Substitutions in a nanobody against a dioxygenase ferredoxin

Our target is the ferredoxin subunit of a gammaproteobacterial bifunctional 3-phenylpropionate/cinnamic acid dioxygenase: MNLKFHPVADKSELSNNDQLHVSLDEEEILICRENEDYYAISYYCSHATLALEGGYIYNSKIICPYHGAEFCLKTGQALTAPANEEIKKYPLSIEGTTISIGVEQV

Our starting nanobody, numbered sequentially rather than by an antibody scheme: EVQLVESGGGLVQPGGSLRLSCAASGRTDDVPNMGWYRQAPGKGRELVAGINVRGGGTGYADSVKGRFTISRDNAKNTLYLQMNSLRPEDTAVYYCAFSGLVRRPGYSRSERYWGQGTLVTVSS

Predicted starting complex, target first:
Amino acid sequence: MNLKFHPVADKSELSNNDQLHVSLDEEEILICRENEDYYAISYYCSHATLALEGGYIYNSKIICPYHGAEFCLKTGQALTAPANEEIKKYPLSIEGTTISIGVEQV
Amino acid sequence: EVQLVESGGGLVQPGGSLRLSCAASGRTDDVPNMGWYRQAPGKGRELVAGINVRGGGTGYADSVKGRFTISRDNAKNTLYLQMNSLRPEDTAVYYCAFSGLVRRPGYSRSERYWGQGTLVTVSS
């Protein structure tokens, strides 16, 4: 696996439970904050082509705002119907206040 | 840069209707998602309804399904929220939001634009 990290945001751009859409190397990525934890996941729900952006974040889960499907922010695992496929996670690192996303080189 | 101007809020009786408008100016051709959010006193801001740029997909929070309709007039760059069968729990400041993609070296990222908010009060 050959990852390249890209600086894409500053921590100050995300309030608690905020989300940020990043388009990088044909990957559509959603950065999510829960308290002091930051996650990078697929922008799209695995069940449909609708965005996960705006979904409720609770107990390290994101809930699809349109279908109610739940996904674990830590693992990407689909937790409830109608979702039955995990969502892609992206490596995320923070240096100082800079958020960087790892994307696999192809 | 996108500028958003909201209108249509006000006081309405339970069961009544309101139509919110959000006029957008500036660059709107790279805005993949648009939406209406609301914030009631003492609560966080929550998504109410969303629509994609192409006018294809729409989605609604469960609390408003069947009562609210989001739509967009592409010619006017205006986002609408038709609110029917209003209830006291719909009382909130309503915000429109546009997430526009902005190019950076090697990637694009959204910049979120918010309107100033329009108050909706549902009360007898």
């Amino acid at each position: 696996m050959n990852l390249k990290f890209h600086p894409v945001a500053d921590k100050s751009e995300l309030s608690n439970n905020d989300q940020l859409h990043v388009s990088l190397d044909e990957e559509e990525i959603l950065i999510c904050r829960e308290n002091e934890d930051y996650y990078a996941i697929s922008y799209y729900c695995s069940h449909a082509t609708l965005a996960l952006e705006g979904g409720y974040i609770y107990n390290s889960k994101i809930i699809c705002p349109y279908h109610g499907a739940e996904f674990c922010l830590k693992t990407g695992q689909a937790l409830t119907a109608p979702a039955n496929e995990e969502i892609k996670k992206y490596p995320l690192s923070i240096e100082g206040t800079t958020i960087s996303i790892g994307v696999e080189q192809v | 840069e996108v500028q958003l101007v909201e209108s249509g809020g006000g006081l309405v009786q339970p069961g009544g209707s309101l139509r919110l408008s959000c006029a957008a100016s500036g660059r709107t051709d790279d805005v993949p998602n648009m939406g209406w959010y609301r914030q009631a006193p003492g609560k966080g801001r929550e998504l109410v309804a969303g629509i994609n740029v192409r006018g294809g997909g729409t989605g609604y929070a469960d609390s408003v399904k069947g009562r609210f309709t989001i739509s967009r007039d592409n010619a006017k760059n205006t986002l609408y929220l038709q609110m029917n069968s209003l209830r006291p729990e719909d009382t909130a400041v309503y915000y429109c939001a546009f997430s526009g993609l902005v190019r950076r070296p090697g990637y694009s990222r959204s910049e979120r634009y918010w309107g100033q908010g329009t108050l909706v009060t549902v009360s007898s």

At the site, the binder's CDR3 pairs with the target strand running from His21 to Ser23 and forms salt bridges with target Glu13 and Glu53. CDR1 and the framework reach target loops at Tyr43 and Pro65. Every structure and outcome here is a model's prediction, not a laboratory measurement. All substitutions are in the binder, and each variant is compared with its parent, the best design so far.

1. We begin with Thr58Ile+Ser110Tyr. In CDR2, Thr58 grazes target Leu50; in CDR3, Ser110 packs against target His21 and hydrogen-bonds to its backbone. Given this pair, the model expects diminished binding. It cannot place the variant reliably. Tyrosine may crowd the paired strands, although either substitution could be responsible.

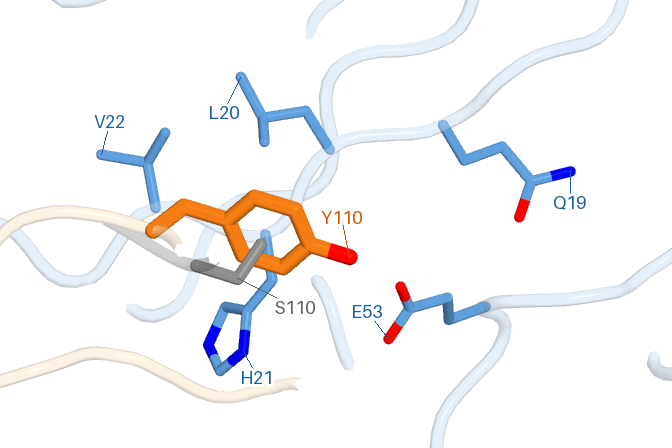
Ser110Tyr is overlaid on the parent's pose near target His21, with the old side chain gray, the new one orange and target residues blue. Only one of the repeated predictions is pictured each time, with dashes for its possible hydrogen bonds; some don't hold up in repeat predictions, and the text doesn't count them.

2. Ser110Leu+Arg112Ile changes that serine again, along with the CDR3 arginine that pairs with target Glu53. The variant shows poorer predicted binding, and its position is uncertain. Both side chains become nonpolar, and isoleucine cannot form the salt bridge.

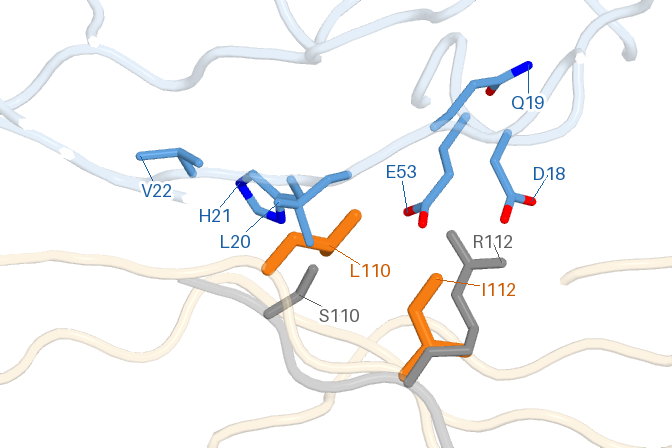
Ser110Leu+Arg112Ile is overlaid on the parent's pose near target His21 and Glu53.

3. Asn33Ala+Ser99Leu replaces two hydrogen-bonding residues: Asn33 in CDR1 bonds to target Tyr43, and Ser99 in CDR3 to target Glu53. With these introduced, predicted affinity falls. No dependable pose emerges, perhaps because neither new side chain can supply those bonds.

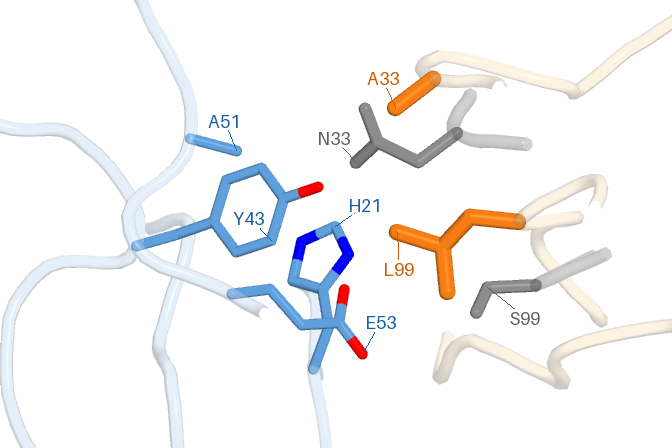
Asn33Ala+Ser99Leu is shown with target Tyr43 and Glu53.

4. Asn33Lys+Ser110Leu revisits the partners of target Tyr43 and His21. The pair gives a compromised predicted affinity, again without a settled pose. Every enlargement of Ser110 has fared poorly, suggesting limited room, though none is tested alone.

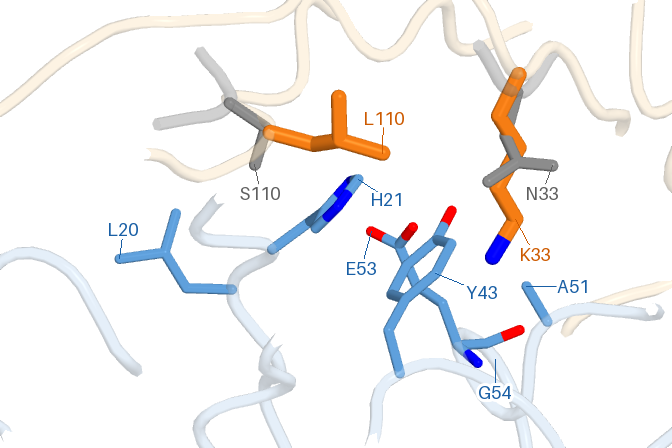
Asn33Lys+Ser110Leu is overlaid on the parent's pose near target Tyr43 and His21.

5. We turn to CDR2 with Asn52Asp+Gly57Ser. Asn52 has no consistent target contact, and Gly57 only brushes target Leu50. This variant is predicted to bind more tightly and becomes the parent. Asp52 packs against and hydrogen-bonds to target Tyr44, while Ser57 bonds to the backbone of target Thr49 and rests on Leu50. These short polar anchors apparently outweigh two losses: binder Ser99's bond to target Glu53 and binder Leu101's packing on target His21.

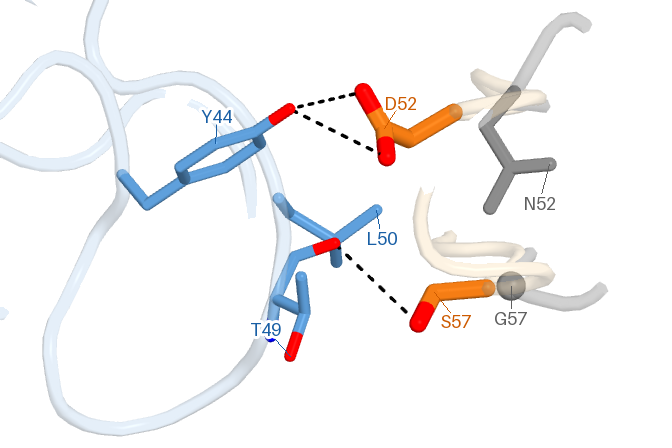
Asn52Asp+Gly57Ser is shown near target Tyr44, Thr49 and Leu50, with the old binder overlaid on the new pose.

6. Next comes Gly55Ser+Tyr107Arg. Gly55 in CDR2 skims target Thr49. Tyr107 in CDR3 lies against target Val8, Val22 and Leu24 and hydrogen-bonds to the Val8 backbone. The model expects greatly diminished binding and finds no convincing placement. A charged arginine plausibly suits that hydrophobic patch poorly.

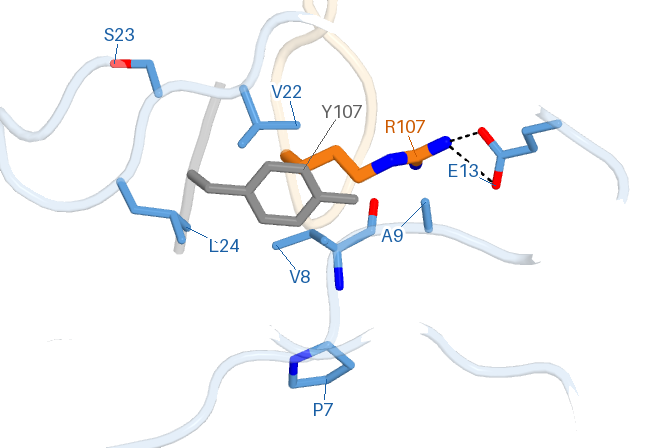
Tyr107Arg is shown with target Val8, Val22 and Leu24.

7. Thr58Glu+Tyr107Ile alters the light contact with target Leu50 and the same tyrosine. The variant shows poorer predicted binding. Glu58 still only grazes Leu50. Ile107 keeps target Val8 and Leu24 but loses the hydrogen bond and Val22, which binder Arg109 now touches. Hydrophobicity alone seems insufficient here.

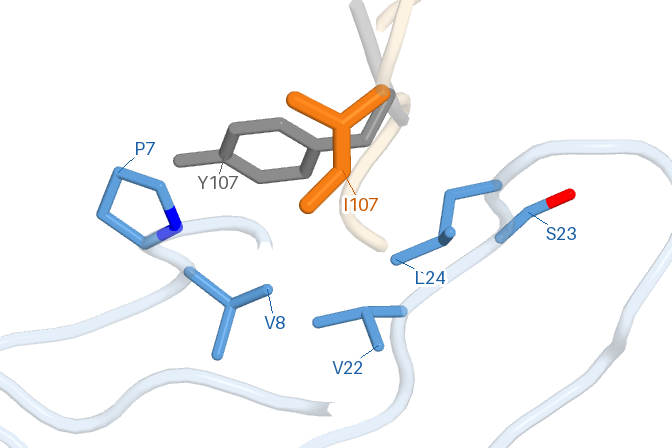
Tyr107Ile is shown with target Val8, Val22 and Leu24.

8. Ser57Leu+Tyr107Thr changes the residues bonded to the backbones of target Thr49 and Val8. With these introduced, predicted affinity falls sharply, and the model cannot settle on an arrangement. Leucine has no hydroxyl, and threonine is probably too short to do the tyrosine's job.

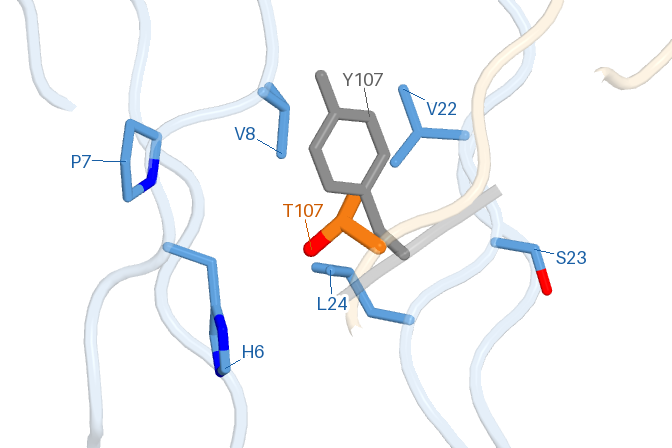
Tyr107Thr is shown with target Val8, Val22 and Leu24.

9. In Pro32His+Gly55Leu, the CDR1 proline has no stable target contact and the glycine scarcely reaches target Thr49. The pair gives an improved predicted affinity, and we carry both forward. Leu55 packs against target Tyr44 and Thr49, while His32 lightly touches target His21 and Tyr43. Leucine likely covers surface that glycine leaves bare, but we cannot separate the two contributions.

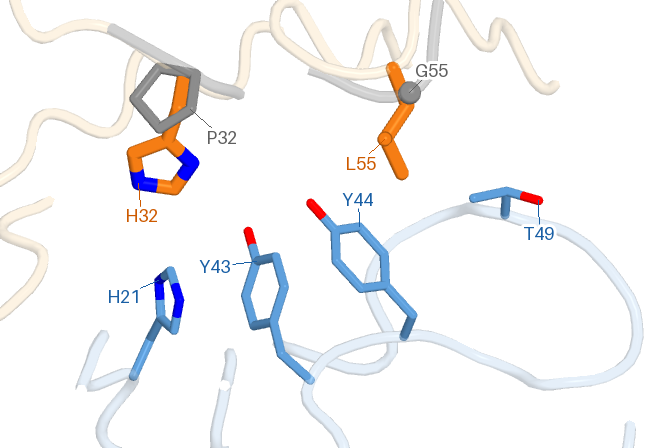
Pro32His+Gly55Leu is shown with target His21, Tyr43, Tyr44 and Thr49.

10. His32Leu+Ser57Pro replaces that lightly touching histidine and the serine bonded to target Thr49. This variant is predicted to bind far less tightly than the parent. Leu32 packs on target His21, and binder Asn33 bonds to target Tyr43. Pro57 keeps target Leu50 but cannot donate a hydrogen bond, and binder Asp52 stops packing on target Tyr44. The CDR2 anchors appear to be disturbed.

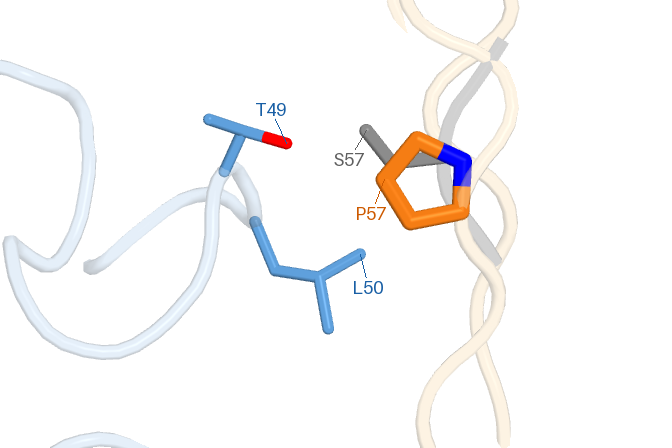
Ser57Pro is shown with target Thr49 and Leu50.

11. Now consider Ser108Thr+Arg109Val in CDR3. Ser108 pairs backbones with target Ser23. Arg109 forms a salt bridge with target Glu13, bonds to the Val8 backbone and packs on Leu20. The model expects diminished binding. Thr108 keeps the pairing, but Val109 merely brushes target His21 and Val22, and binder Asp52's packing on target Tyr44 disappears. Losing arginine's reach and charge is the likeliest cause.

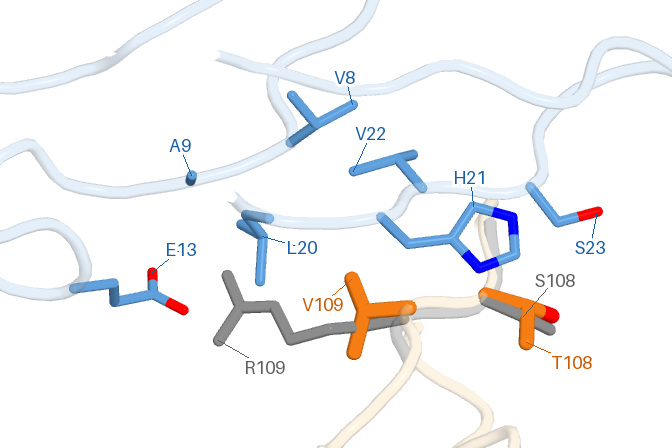
Ser108Thr+Arg109Val is shown with target Val8, Glu13, Leu20 and Ser23.

12. Leu55Ile+Ser108Met changes the leucine on target Tyr44 and Thr49 and the serine paired with target Ser23. The variant shows essentially unchanged predicted binding, so the parent stays. Both positions keep their contacts, presumably because isoleucine resembles leucine and strand pairing uses the backbone.

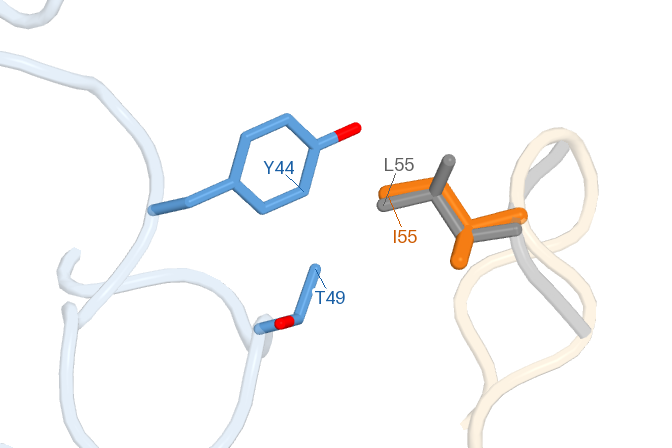
Leu55Ile is shown with target Tyr44 and Thr49.

13. Asp52Tyr+Ser108Ala changes the partners of target Tyr44 and Ser23. With these introduced, predicted affinity drops steeply. Ala108 keeps the pairing. Tyr52 leaves Tyr44 to pack on target Leu50, Ala51 and Tyr66, hydrogen-bonding to the last, and binder Asn33 bonds to target Tyr43. These new contacts seem a poor exchange for the aspartate's hold on Tyr44.

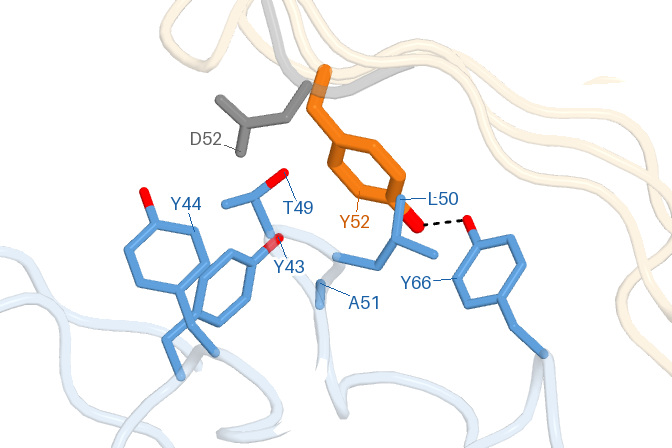
Asp52Tyr is shown with target Tyr44, Leu50, Ala51 and Tyr66.

14. Gly50Tyr+Tyr107Trp changes a CDR2 glycine that skims target Leu50 and Tyr66, plus the tyrosine on the target's Val8 patch. The pair gives a severely compromised predicted affinity, with no trustworthy pose. Either larger side chain might overfill its space.

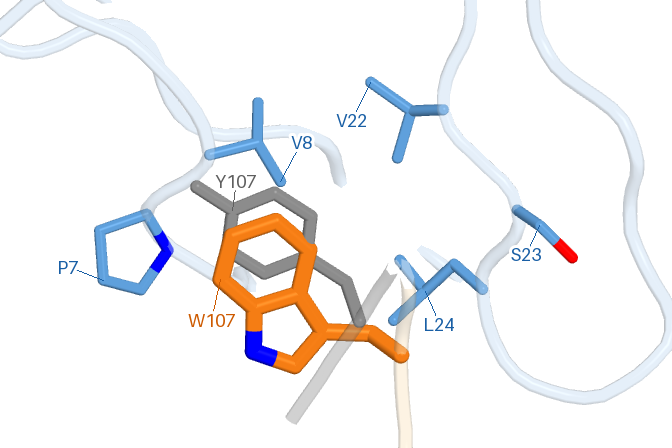
Tyr107Trp is shown with target Val8, Val22 and Leu24.

15. Gly50Thr+Tyr107Leu varies those same two contact points. This variant is predicted to bind less tightly than the parent. Thr50 packs on target Pro65 and Tyr66, while Leu107, like isoleucine, keeps only target Val8 and Leu24. Binder His32 and Arg109 gain contacts with target Tyr43 and Val22, respectively. However, binder Asp52 loses target Tyr44, and binder Arg54 loses a salt bridge to target Glu28. Both CDR2 and CDR3 may be paying a price.

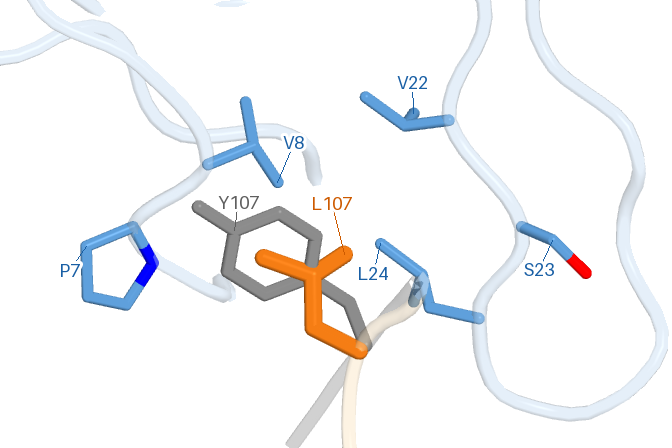
Tyr107Leu is shown with target Val8, Val22 and Leu24.

16. Val53Leu+Arg104Tyr changes residues in CDR2 and CDR3 that make no lasting target contact. The model expects improved binding, and this becomes the parent. Neither new residue engages the target steadily, although binder Arg109 gains packing on target Val22. The contacts do not really explain the gain; an effect on loop shape is possible.

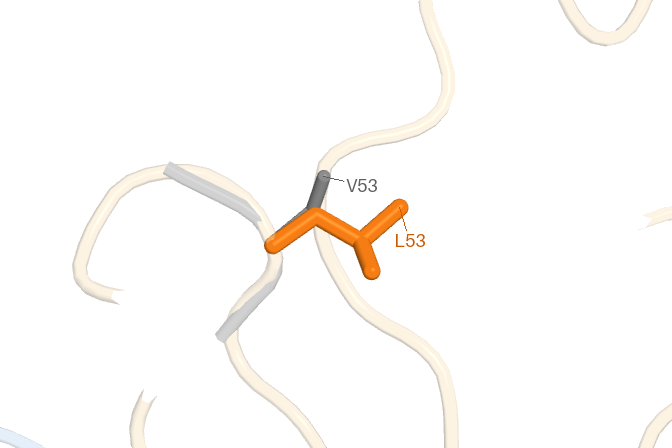
Val53Leu is shown, with no target residue close enough to be drawn.

17. Val31Ile+Asn33His lies in CDR1, where Val31 has no regular target contact and Asn33 now only grazes target Tyr43 and Ala51. The variant shows about the same predicted binding, so we keep the parent. Ile31 also lacks steady contact, while His33 hydrogen-bonds to target Tyr66. Binder Asp62 pairs backbones with Tyr66 and binder Arg112 bridges to target Glu53, but binder Arg109 loses target Val22. The added bonds bring no evident net benefit.

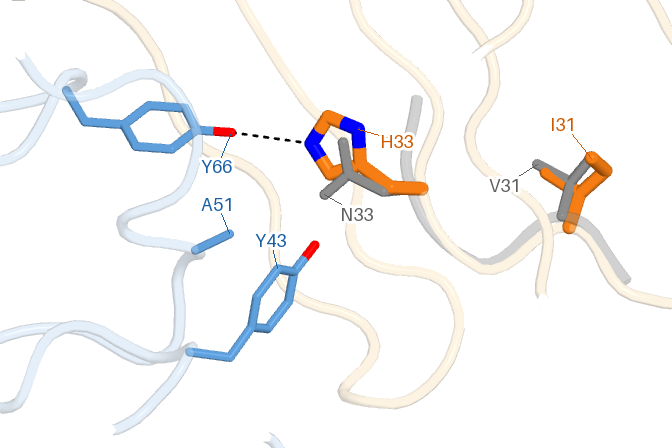
Val31Ile+Asn33His is shown with target Tyr43, Ala51 and Tyr66.

The best design is variant 16, carrying Pro32His+Asn52Asp+Val53Leu+Gly55Leu+Gly57Ser+Arg104Tyr. Its predicted binding is far better than the starting design's, with moderate confidence in the modelled interface.

Its sequence is: EVQLVESGGGLVQPGGSLRLSCAASGRTDDVHNMGWYRQAPGKGRELVAGIDLRLGSTGYADSVKGRFTISRDNAKNTLYLQMNSLRPEDTAVYYCAFSGLVRYPGYSRSERYWGQGTLVTVSS

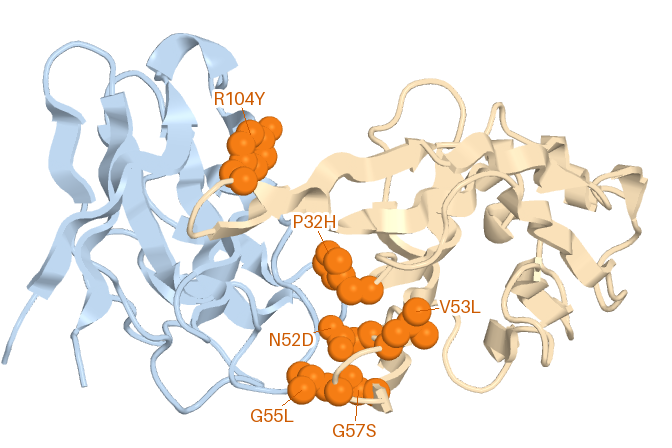
The final complex shows the target in pale blue, the binder in pale orange and the substituted side chains as orange spheres.

So what does this target want? In CDR3, the predictions favor tyrosine at 107, covering target Val8, Val22 and Leu24 while bonding to the backbone, and arginine at 109, reaching target Glu13. They favor a small serine at 110 against target His21, whereas 108 works through its backbone and tolerates methionine.

In CDR2, they favor short polar residues, Asp52 for target Tyr44 and Ser57 for the target Thr49 backbone, with leucine or isoleucine at 55 covering both target residues. Binder Arg54 pairs with target Glu28, and binder His32 and Leu47 add packing on target Tyr43 and on Pro65 and Tyr66, respectively.

They argue against replacing Tyr107 or Arg109, putting bulk at 50, 52 or 110, and removing the hydroxyl at 57. Because every variant pairs two substitutions, each of these single-position preferences remains an inference.